Scientist: The starting design is a nanobody against a bacterial glucose 1-dehydrogenase.

The target sequence is: MNNSQKQVALITGGGSGIGRVTALVLAQKGIRVVLGNRRKELGEETVNLIRDAGGEAVFQQTDVSKAADVKALMEKAVETFGRIDFAFNNAGVGAASLLAEQNEEDFDYLFSVNVKGVWLSMKYEIQQMLKQGHGIIVNNISVHGFRTIFPGVSIYTATKHAVLALTKAAAFEYAKYGIRVNGIAPGPIETDMLKASADTIGGIETWSNMLPMKRIGKPEEVANSVLWLFSDAASFINGHILAIDGGFLAQ

The starting nanobody is: ELQLVESGGGLVQAGGSLTVSCAASGRTSGILDVGWSRQAPGKERELVAGILNYSSTVYADTVKGRFTISRDNAKNTLYLQMNSLKPEDTAMYYCAAASLENYSTVKSYWGQGTQVTVSG

Structure prediction before any mutation:
């Protein structure tokens, strides 16, 4: 088998949660995975999980807010596997405080990771995909990209609305070059973050009651949607943000 | 680094009222969810009341209408106002928080507890 002909996926934020499970799902389908993650131990753990299951993966420690790091991640992908067919831009961070109590450090940091980080990632992904004449990008936006859901997360909400706009703009600009750019808007998903809330105040039940389906989603349910958006079954879908939210946004 | 310290417990007669407080210190930015749980001798710890994401309140059925949770964000203090107290409300009351650490990791924190004893 010629490994240079297998498809390659780049994933940021692949050290845990949705990103890790998506990396595992893609690798199970024979896709070679390149992981960019800030926490080295978590990224290497995901690589080990993929390799233990018979897949192929490499890791590059990456802060997506740094152009040099994102460029090095792209170089790692091309040097190791020769191409980038799919990109899942999933790295993101949060902060919580009421707007009048917020500080500039949180504002700058969230925008640097959630907005600048996605912009840098798409910039270099598209540069490589233009050389190939093909590529598919999925950005993780969140239901927060569509609505103000809670007090205390206004900076985060603003960053996700900005990523929605960047997604549509990139889809429009590069469609004629064989590049599709879409996004996902997950609702509450069963991750370590949500479990910590459940351990203290029963957060899973409260989140479940907010959704028409009356349960939170599983990481695999998000990963399968990302896989589908990368597939030929979604070939006429471009510039769309797919809600994976148990009906939350339909309310 | 976030520390939670409860106060205000004590002995109260049935039908009386009591307010317990929880002071947060150390790193208090990033607190997402706060709440009170209680544990009576020989029983499992149970949620009493919580505030999710600054807005959504949750109450156990056994205290609904009698207890009120509130927070003072400027003082980083959580309160539980307990009215119409019953002997079965006797328990150790724990303050808890889920806090966002370093912008990406959520950890749970618990206080040491404050004893509330309701005598008939």
């Amino acid at each position: 088998m010629n490994n240079s002909q297998k498809q390659v996926a780049l994933i940021t934020g692949g050290g845990s949660g949705i990103g890790r499970v998506t990396a595992l799902v893609l690798a199970q389908k024979g896709i070679r995975v390149v992981l960019g993650n800030r926490r080295k131990e978590l990224g290497e753990e995901t690589v080990n999980l993929i390799r233990d299951a018979g897949g192929e993966a490499v890791f590059q420690q990456t802060d997506v807010s740094k152009a040099a790091d994102v460029k090095a991640l792209m170089e790692k992908a091309v040097e190791t596997f020769g191409r980038i067919d799919f990109a899942f831009n999933n790295a993101g961070v949060g902060a919580a405080s009421l707007l009048a109590e917020q500080n500039e450090e949180d504002f700058d940091y969230l925008f640097s990771v959630n907005v600048k980080g996605v912009w840098l990632s798409m910039k270099y992904e598209i540069q490589q995909m233009l050389k190939q004449g093909h590529g598919i990008i999925v950005n993780n936006i969140s239901v927060h990209g569509f609505r103000t859901i809670f007090p205390g997360v206004s900076i985060y909400t603003a960053t996700k609305h900005a990523v929605l706009a960047l997604t549509k703009a990139a889809a429009f600009e590069y469609a004629k070059y064989g590049i599709r750019v879409n996004g996902i808007a997950p609702g509450p998903i069963e991750t370590d973050m949500l479990k910590a809330s459940a351990d203290t105040i029963g957060g899973i039940e409260t989140w479940s009651n907010m959704l028409p389906m009356k349960r939170i989603g599983k990481p695999e349910e998000v990963a399968n949607s990302v896989l589908w958006l990368f597939s030929d079954a979604a070939s006429f879908i471009n510039g769309h943000i797919l809600a994976i939210d148990g009906g939350f946004l339909a309310q | 680094e976030l520390q939670l310290v409860e106060s205000g417990g004590g002995l109260v007669q049935a039908g009386g009222s009591l307010t317990v407080s929880c002071a947060a210190s150390g790193r208090t930015s990033g607190i997402l969810d706060v709440g009170w749980s209680r544990q009576a001798p020989g029983k499992e710890r149970e949620l009493v009341a919580g505030i999710l994401n600054y807005s959504s309140t949750v109450y156990a059925d056994t205290v609904k209408g009698r207890f009120t949770i509130s927070r003072d964000n400027a003082k980083n203090t959580l309160y539980l106002q307990m009215n119409s107290l019953k002997p079965e409300d006797t328990a150790m009351y724990y303050c808890a928080a889920a806090s966002l650490e370093n912008y990406s990791t959520v950890k749970s924190y618990w206080g040491q507890g404050t004893q509330v004893t309701v005598s008939g």

How does it sit on the target?

Colleague: All structures and binding outcomes here are computed, not measured. Residues are numbered sequentially along each chain, without an antibody numbering scheme.

In the binder's CDR3, Y103 lies against target V93, A95, D106, Y109 and L110, hydrogen-bonds to D106, and pairs its backbone with that of G94. Binder L100 rests on the same target loop, while binder V106 meets a helix at M193 and A196. CDR2 covers the target loop around F150 and P151. In CDR1, D33 hydrogen-bonds to target S197 and touches I201.

Scientist: What does Y to S at binder position 103 do?

Colleague: Predicted affinity is lower than for the starting design. The model cannot place this variant reliably, so its contacts are unknown. Serine keeps a hydroxyl, but is presumably too short to cover the nonpolar surface that the ring reaches.

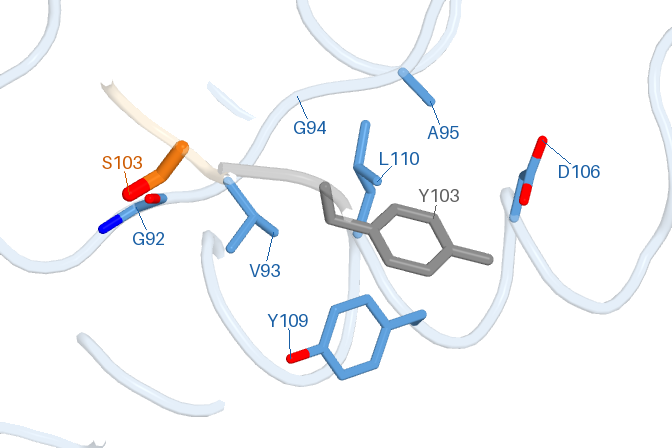
Y to S at position 103, overlaid on the earlier pose, with the old side chain gray, the new one orange, and target residues including V93, D106 and Y109 blue. Only one of the repeated predictions is pictured each time, with dashes for its possible hydrogen bonds; the text follows the consensus of the predictions, so the two can differ.

Scientist: And Y to N at position 103?

Colleague: The calculation disfavors it too, and gives no dependable pose. Asparagine can form hydrogen bonds, but probably cannot replace a broad ring against target Y109 and L110. Tyrosine stays.

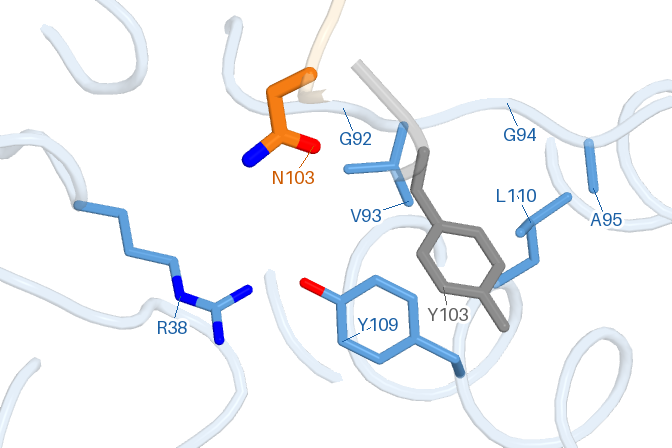
Y to N at position 103, overlaid on the earlier pose near target V93, Y109 and L110.

Scientist: What about D to F at position 33 together with S to Y at position 104?

Colleague: That variant is far less likely to bind, by the model, and its placement is uncertain. Phenylalanine cannot make the aspartate's hydrogen bond to target S197, and tyrosine adds bulk where the CDR3 serine only grazes target V93 and M193. Either substitution, or both, could be responsible.

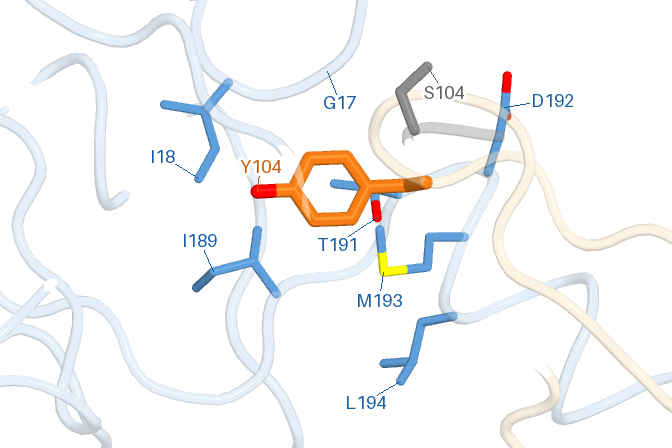
S to Y at position 104, overlaid on the earlier pose near target I18, T191 and M193.

Scientist: Suppose the only substitution is S to T at position 104.

Colleague: The predicted effect is positive, making this the best design so far. Threonine sits against target V93, which serine merely brushes, and binder A98 gains a contact with target S197. The extra methyl group plausibly fills a small gap. T104 is carried forward.

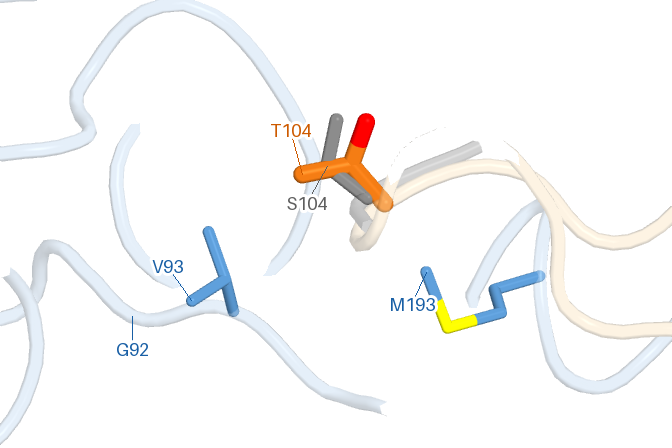
S to T at position 104, with target G92, V93 and M193.

Scientist: On that background, how does D to L at position 33 fare?

Colleague: Predicted affinity is much lower, and no trustworthy arrangement emerges. Leucine resembles aspartate in shape, but its side chain cannot hydrogen-bond to target S197. That suggests this spot needs a polar group, despite the nonpolar target I201 beside it.

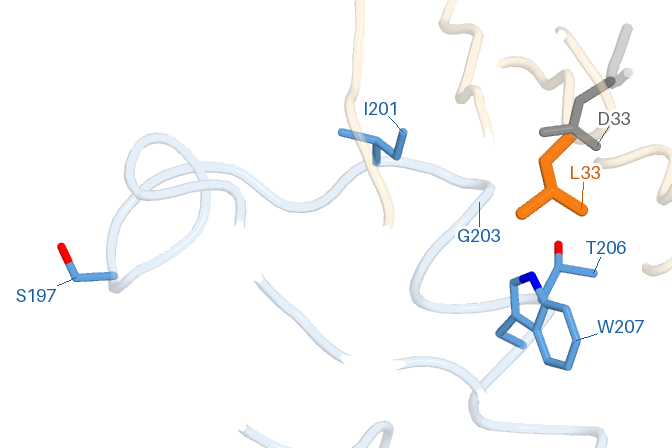
D to L at position 33, with target S197, I201 and W207.

Scientist: In CDR2, what happens with Y to N at position 54?

Colleague: It is computed to be strongly unfavorable. The tyrosine lies over target L98, P151 and G152, whereas the variant has no well-defined pose. A small polar amide may be a poor match for that largely nonpolar patch.

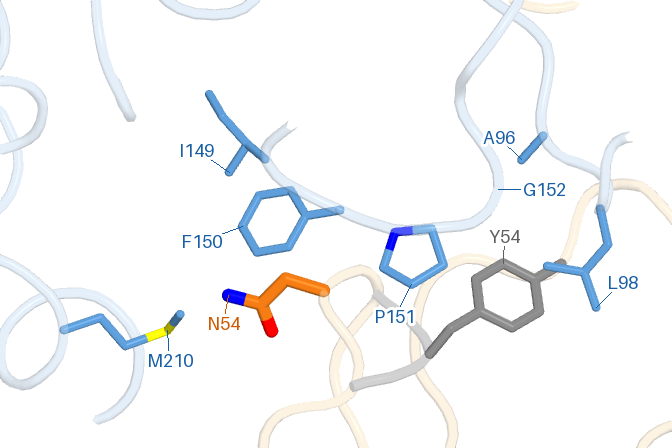
Y to N at position 54, overlaid on the earlier pose near target L98, P151 and G152.

Scientist: How about Y to G at position 103?

Colleague: The predicted effect is strongly negative, and the model leaves the binding geometry unresolved. Glycine removes the entire side chain that spans target V93 to L110. It may also loosen the stretch of binder backbone that pairs with target G94.

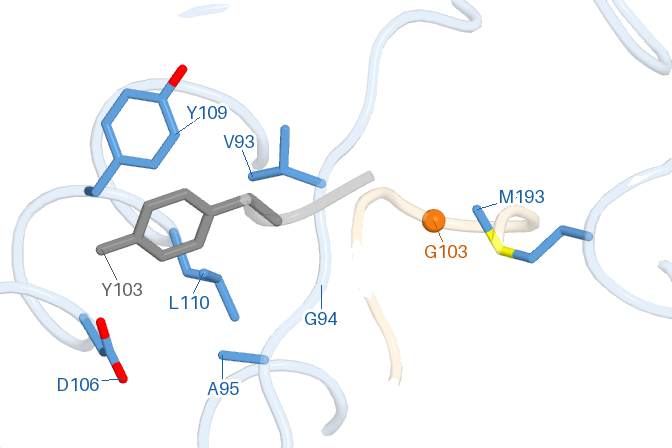
Y to G at position 103, overlaid on the earlier pose near target G94, D106 and Y109.

Scientist: And N to Y at position 53?

Colleague: The calculation heavily disfavors it. This CDR2 asparagine rests against target F150. A second ring might seem a natural partner there, but it may be too large for the space. With no reliable structure for the variant, crowding is only an inference.

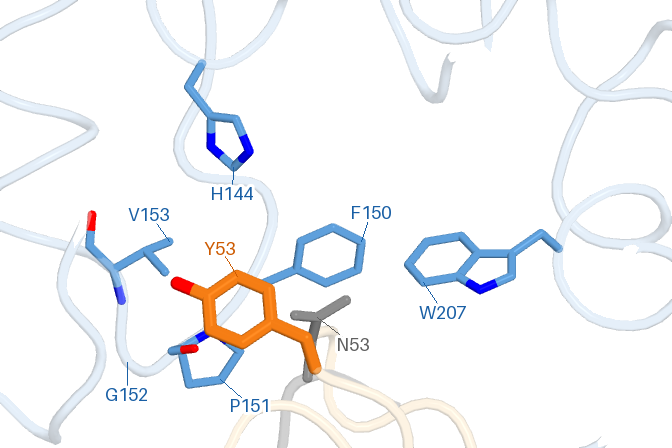
N to Y at position 53, overlaid on the earlier pose near target F150, P151 and W207.

Scientist: What does D to N at position 33 give?

Colleague: Predicted affinity is higher, so N33 joins T104 in the best design so far. Contact with target I201 remains, and the hydrogen bond now goes to the backbone of target S197. Asparagine can donate as well as accept hydrogen bonds, and a neutral group probably costs less to bury beside I201. That reading also fits leucine, which removes the charge but sacrifices the bond.

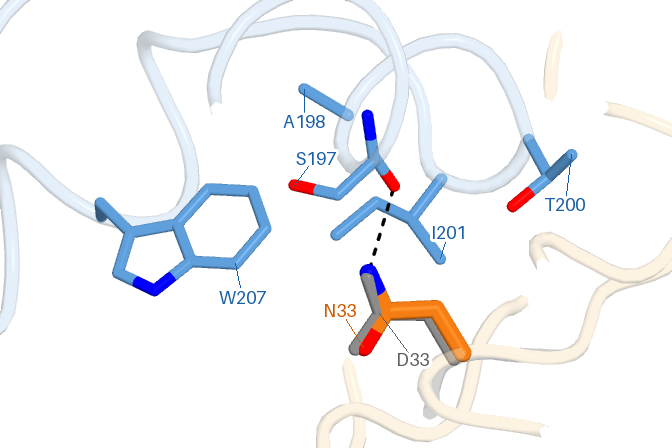
D to N at position 33, with target S197, T200 and I201.

Scientist: What about Y to L at position 54?

Colleague: Predicted affinity is about the same, and tyrosine is kept. Leucine only skims target P151, giving up the ring's contacts with L98 and G152, and binder L32 loses its contact with target A96. The contacts do not explain why this costs so little. Set beside asparagine, it hints that hydrophobic character matters more here than the ring itself.

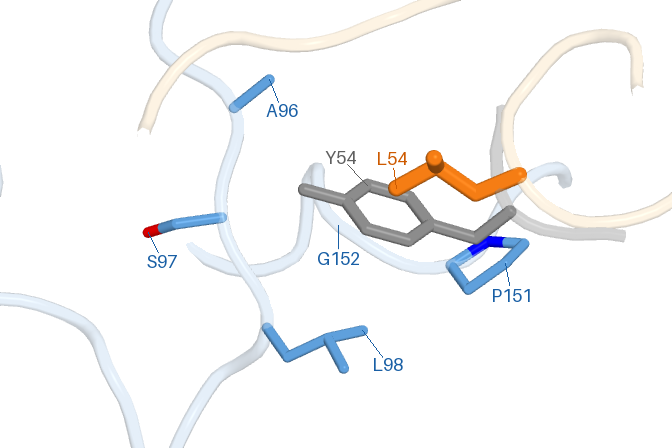
Y to L at position 54, with target L98, P151 and G152.

Scientist: How does Y to R at position 103 compare?

Colleague: By the model, it is less likely to bind than the best design so far. Arginine keeps the backbone bond to target G94 and contact with Y109, and forms salt bridges with E105 and D106. Elsewhere, binder N33 adds a hydrogen bond to target S197, and binder L52 reaches target F150. However, the tyrosine's packing against target V93, A95 and L110 is gone, and the gains apparently do not make up for it.

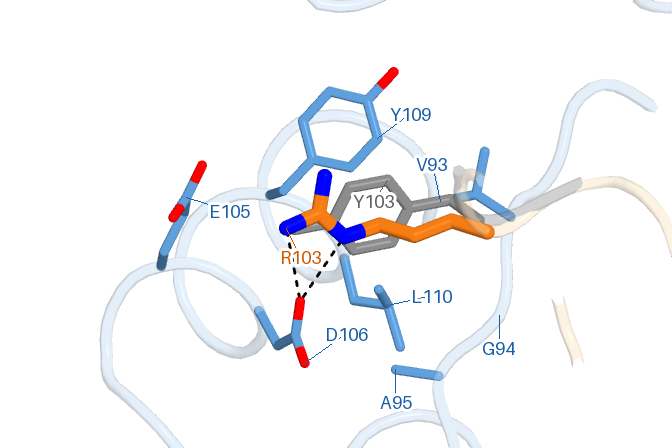
Y to R at position 103, with target G94, E105, D106 and Y109.

Scientist: In CDR1, what does L to I at position 32 do?

Colleague: The predicted effect is neutral, so leucine remains. Leucine leans on target A96, while isoleucine makes only glancing contact with target A96 and S197. The exact fit here seems to contribute little.

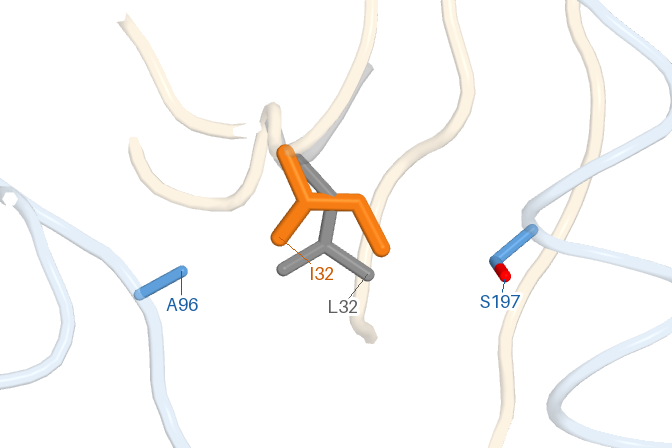
L to I at position 32, with target A96 and S197.

Scientist: And N to V at position 53?

Colleague: The calculation has no real preference, and asparagine stays. Both side chains touch target F150. Given the tyrosine result, compact size appears more important than polarity at this position.

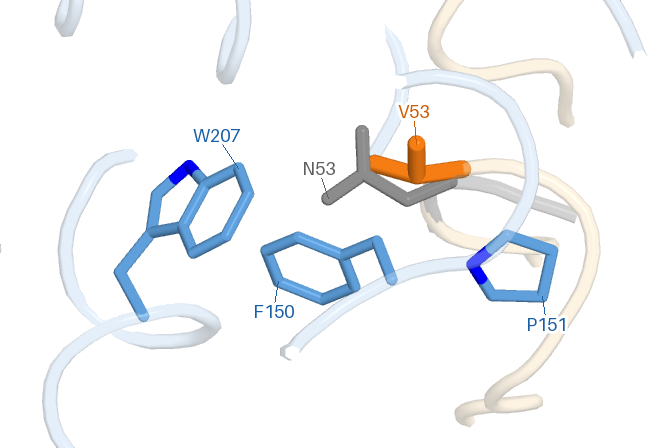
N to V at position 53, with target F150, P151 and W207.

Scientist: What happens in CDR3 with A to Q at position 96 plus L to T at position 100?

Colleague: The pair is computed to be highly unfavorable, with no settled placement. Binder A96 sits against target T200, where glutamine might not fit. Binder L100 covers target G94 and A95, where threonine would offer less nonpolar surface. The two effects cannot be separated.

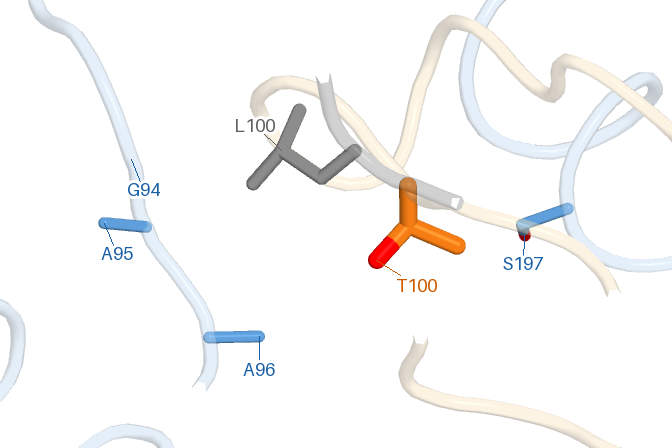
L to T at position 100, overlaid on the earlier pose near target G94, A95 and A96.

Scientist: How about L to F at position 32?

Colleague: Predicted affinity is essentially unchanged. The side chain's contact shifts from target A96 to S197, while binder A98 loses its own contact with S197. This looks like an even trade at a tolerant position, and leucine is retained.

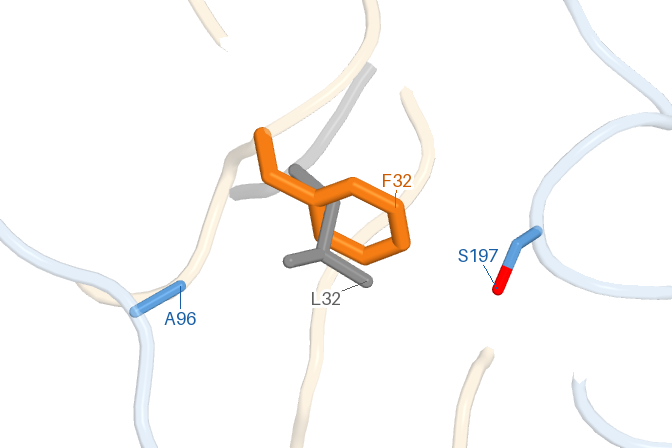
L to F at position 32, with target A96 and S197.

Scientist: What about combining N to G at position 53 with Y to R at position 103?

Colleague: Predicted affinity is far lower. Glycine loses the contact with target F150, and binder L32 comes away from target A96. Arginine again bridges to target E105 and D106 and touches G94 and Y109, here with L110 too, but still misses V93 and A95. Arginine alone is less damaging on the same background, so glycine probably adds a penalty, through lost packing or a floppier CDR2.

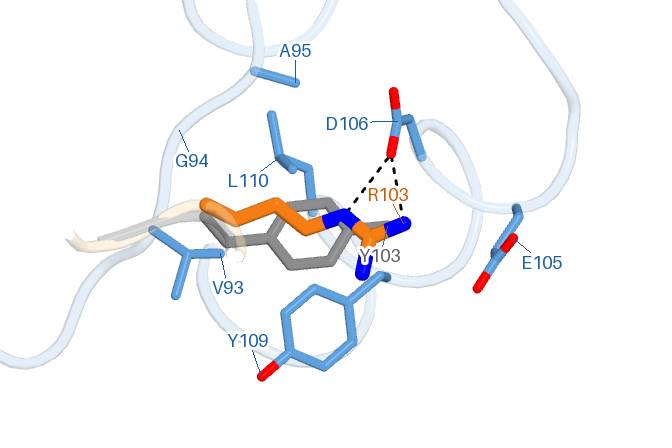
Y to R at position 103, with target E105, D106, Y109 and L110.

Scientist: And L to I at position 52 with S to I at position 56?

Colleague: This CDR2 pair is favored by the calculation, and both substitutions are kept. Position 52 holds on to target I201 and W207 but gives up T206. At position 56, serine has no consistent partner, whereas isoleucine reaches target F150 and M210. Covering that hydrophobic patch is a plausible reason for the gain, though no variant isolates either substitution.

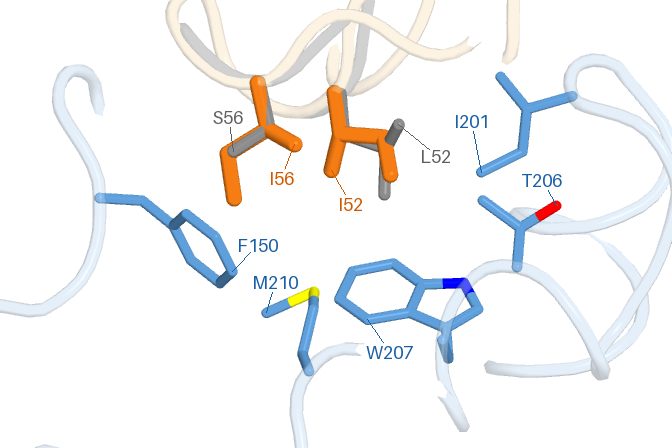
L to I at position 52 and S to I at position 56, with target F150, I201, W207 and M210.

Scientist: Which design ranks highest overall?

Colleague: The one carrying N33, I52, I56 and T104. Its predicted affinity is far higher than the starting design's, and its interface is modelled with confidence.

Its sequence is: ELQLVESGGGLVQAGGSLTVSCAASGRTSGILNVGWSRQAPGKERELVAGIINYSITVYADTVKGRFTISRDNAKNTLYLQMNSLKPEDTAMYYCAAASLENYTTVKSYWGQGTQVTVSG

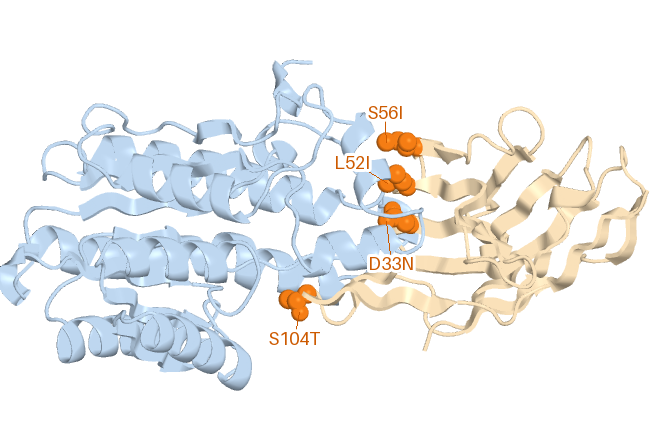
The whole final complex, with the target pale blue, the binder pale orange, and side chains that differ from the start as orange spheres.

Scientist: So what does this target want from a binder?

Colleague: The predictions favor tyrosine at binder position 103, combining broad packing on target V93, A95, Y109 and L110 with hydrogen bonds to G94 and D106. Next to it, they favor threonine at 104 against target V93. At binder position 33 they prefer a neutral hydrogen-bonding side chain facing target S197. In CDR2, they favor isoleucines at 52 and 56, taken together, over the target's hydrophobic F150, I201, W207 and M210.

They allow some freedom elsewhere in the binder: compact asparagine or valine at 53, tyrosine or leucine at 54, and leucine, isoleucine or phenylalanine at 32.

They disfavor small residues at 103, and even arginine with its salt bridges. They also disfavor a purely nonpolar side chain at 33, a small polar one at 54, a large ring or probably glycine at 53, and glutamine at 96 paired with threonine at 100.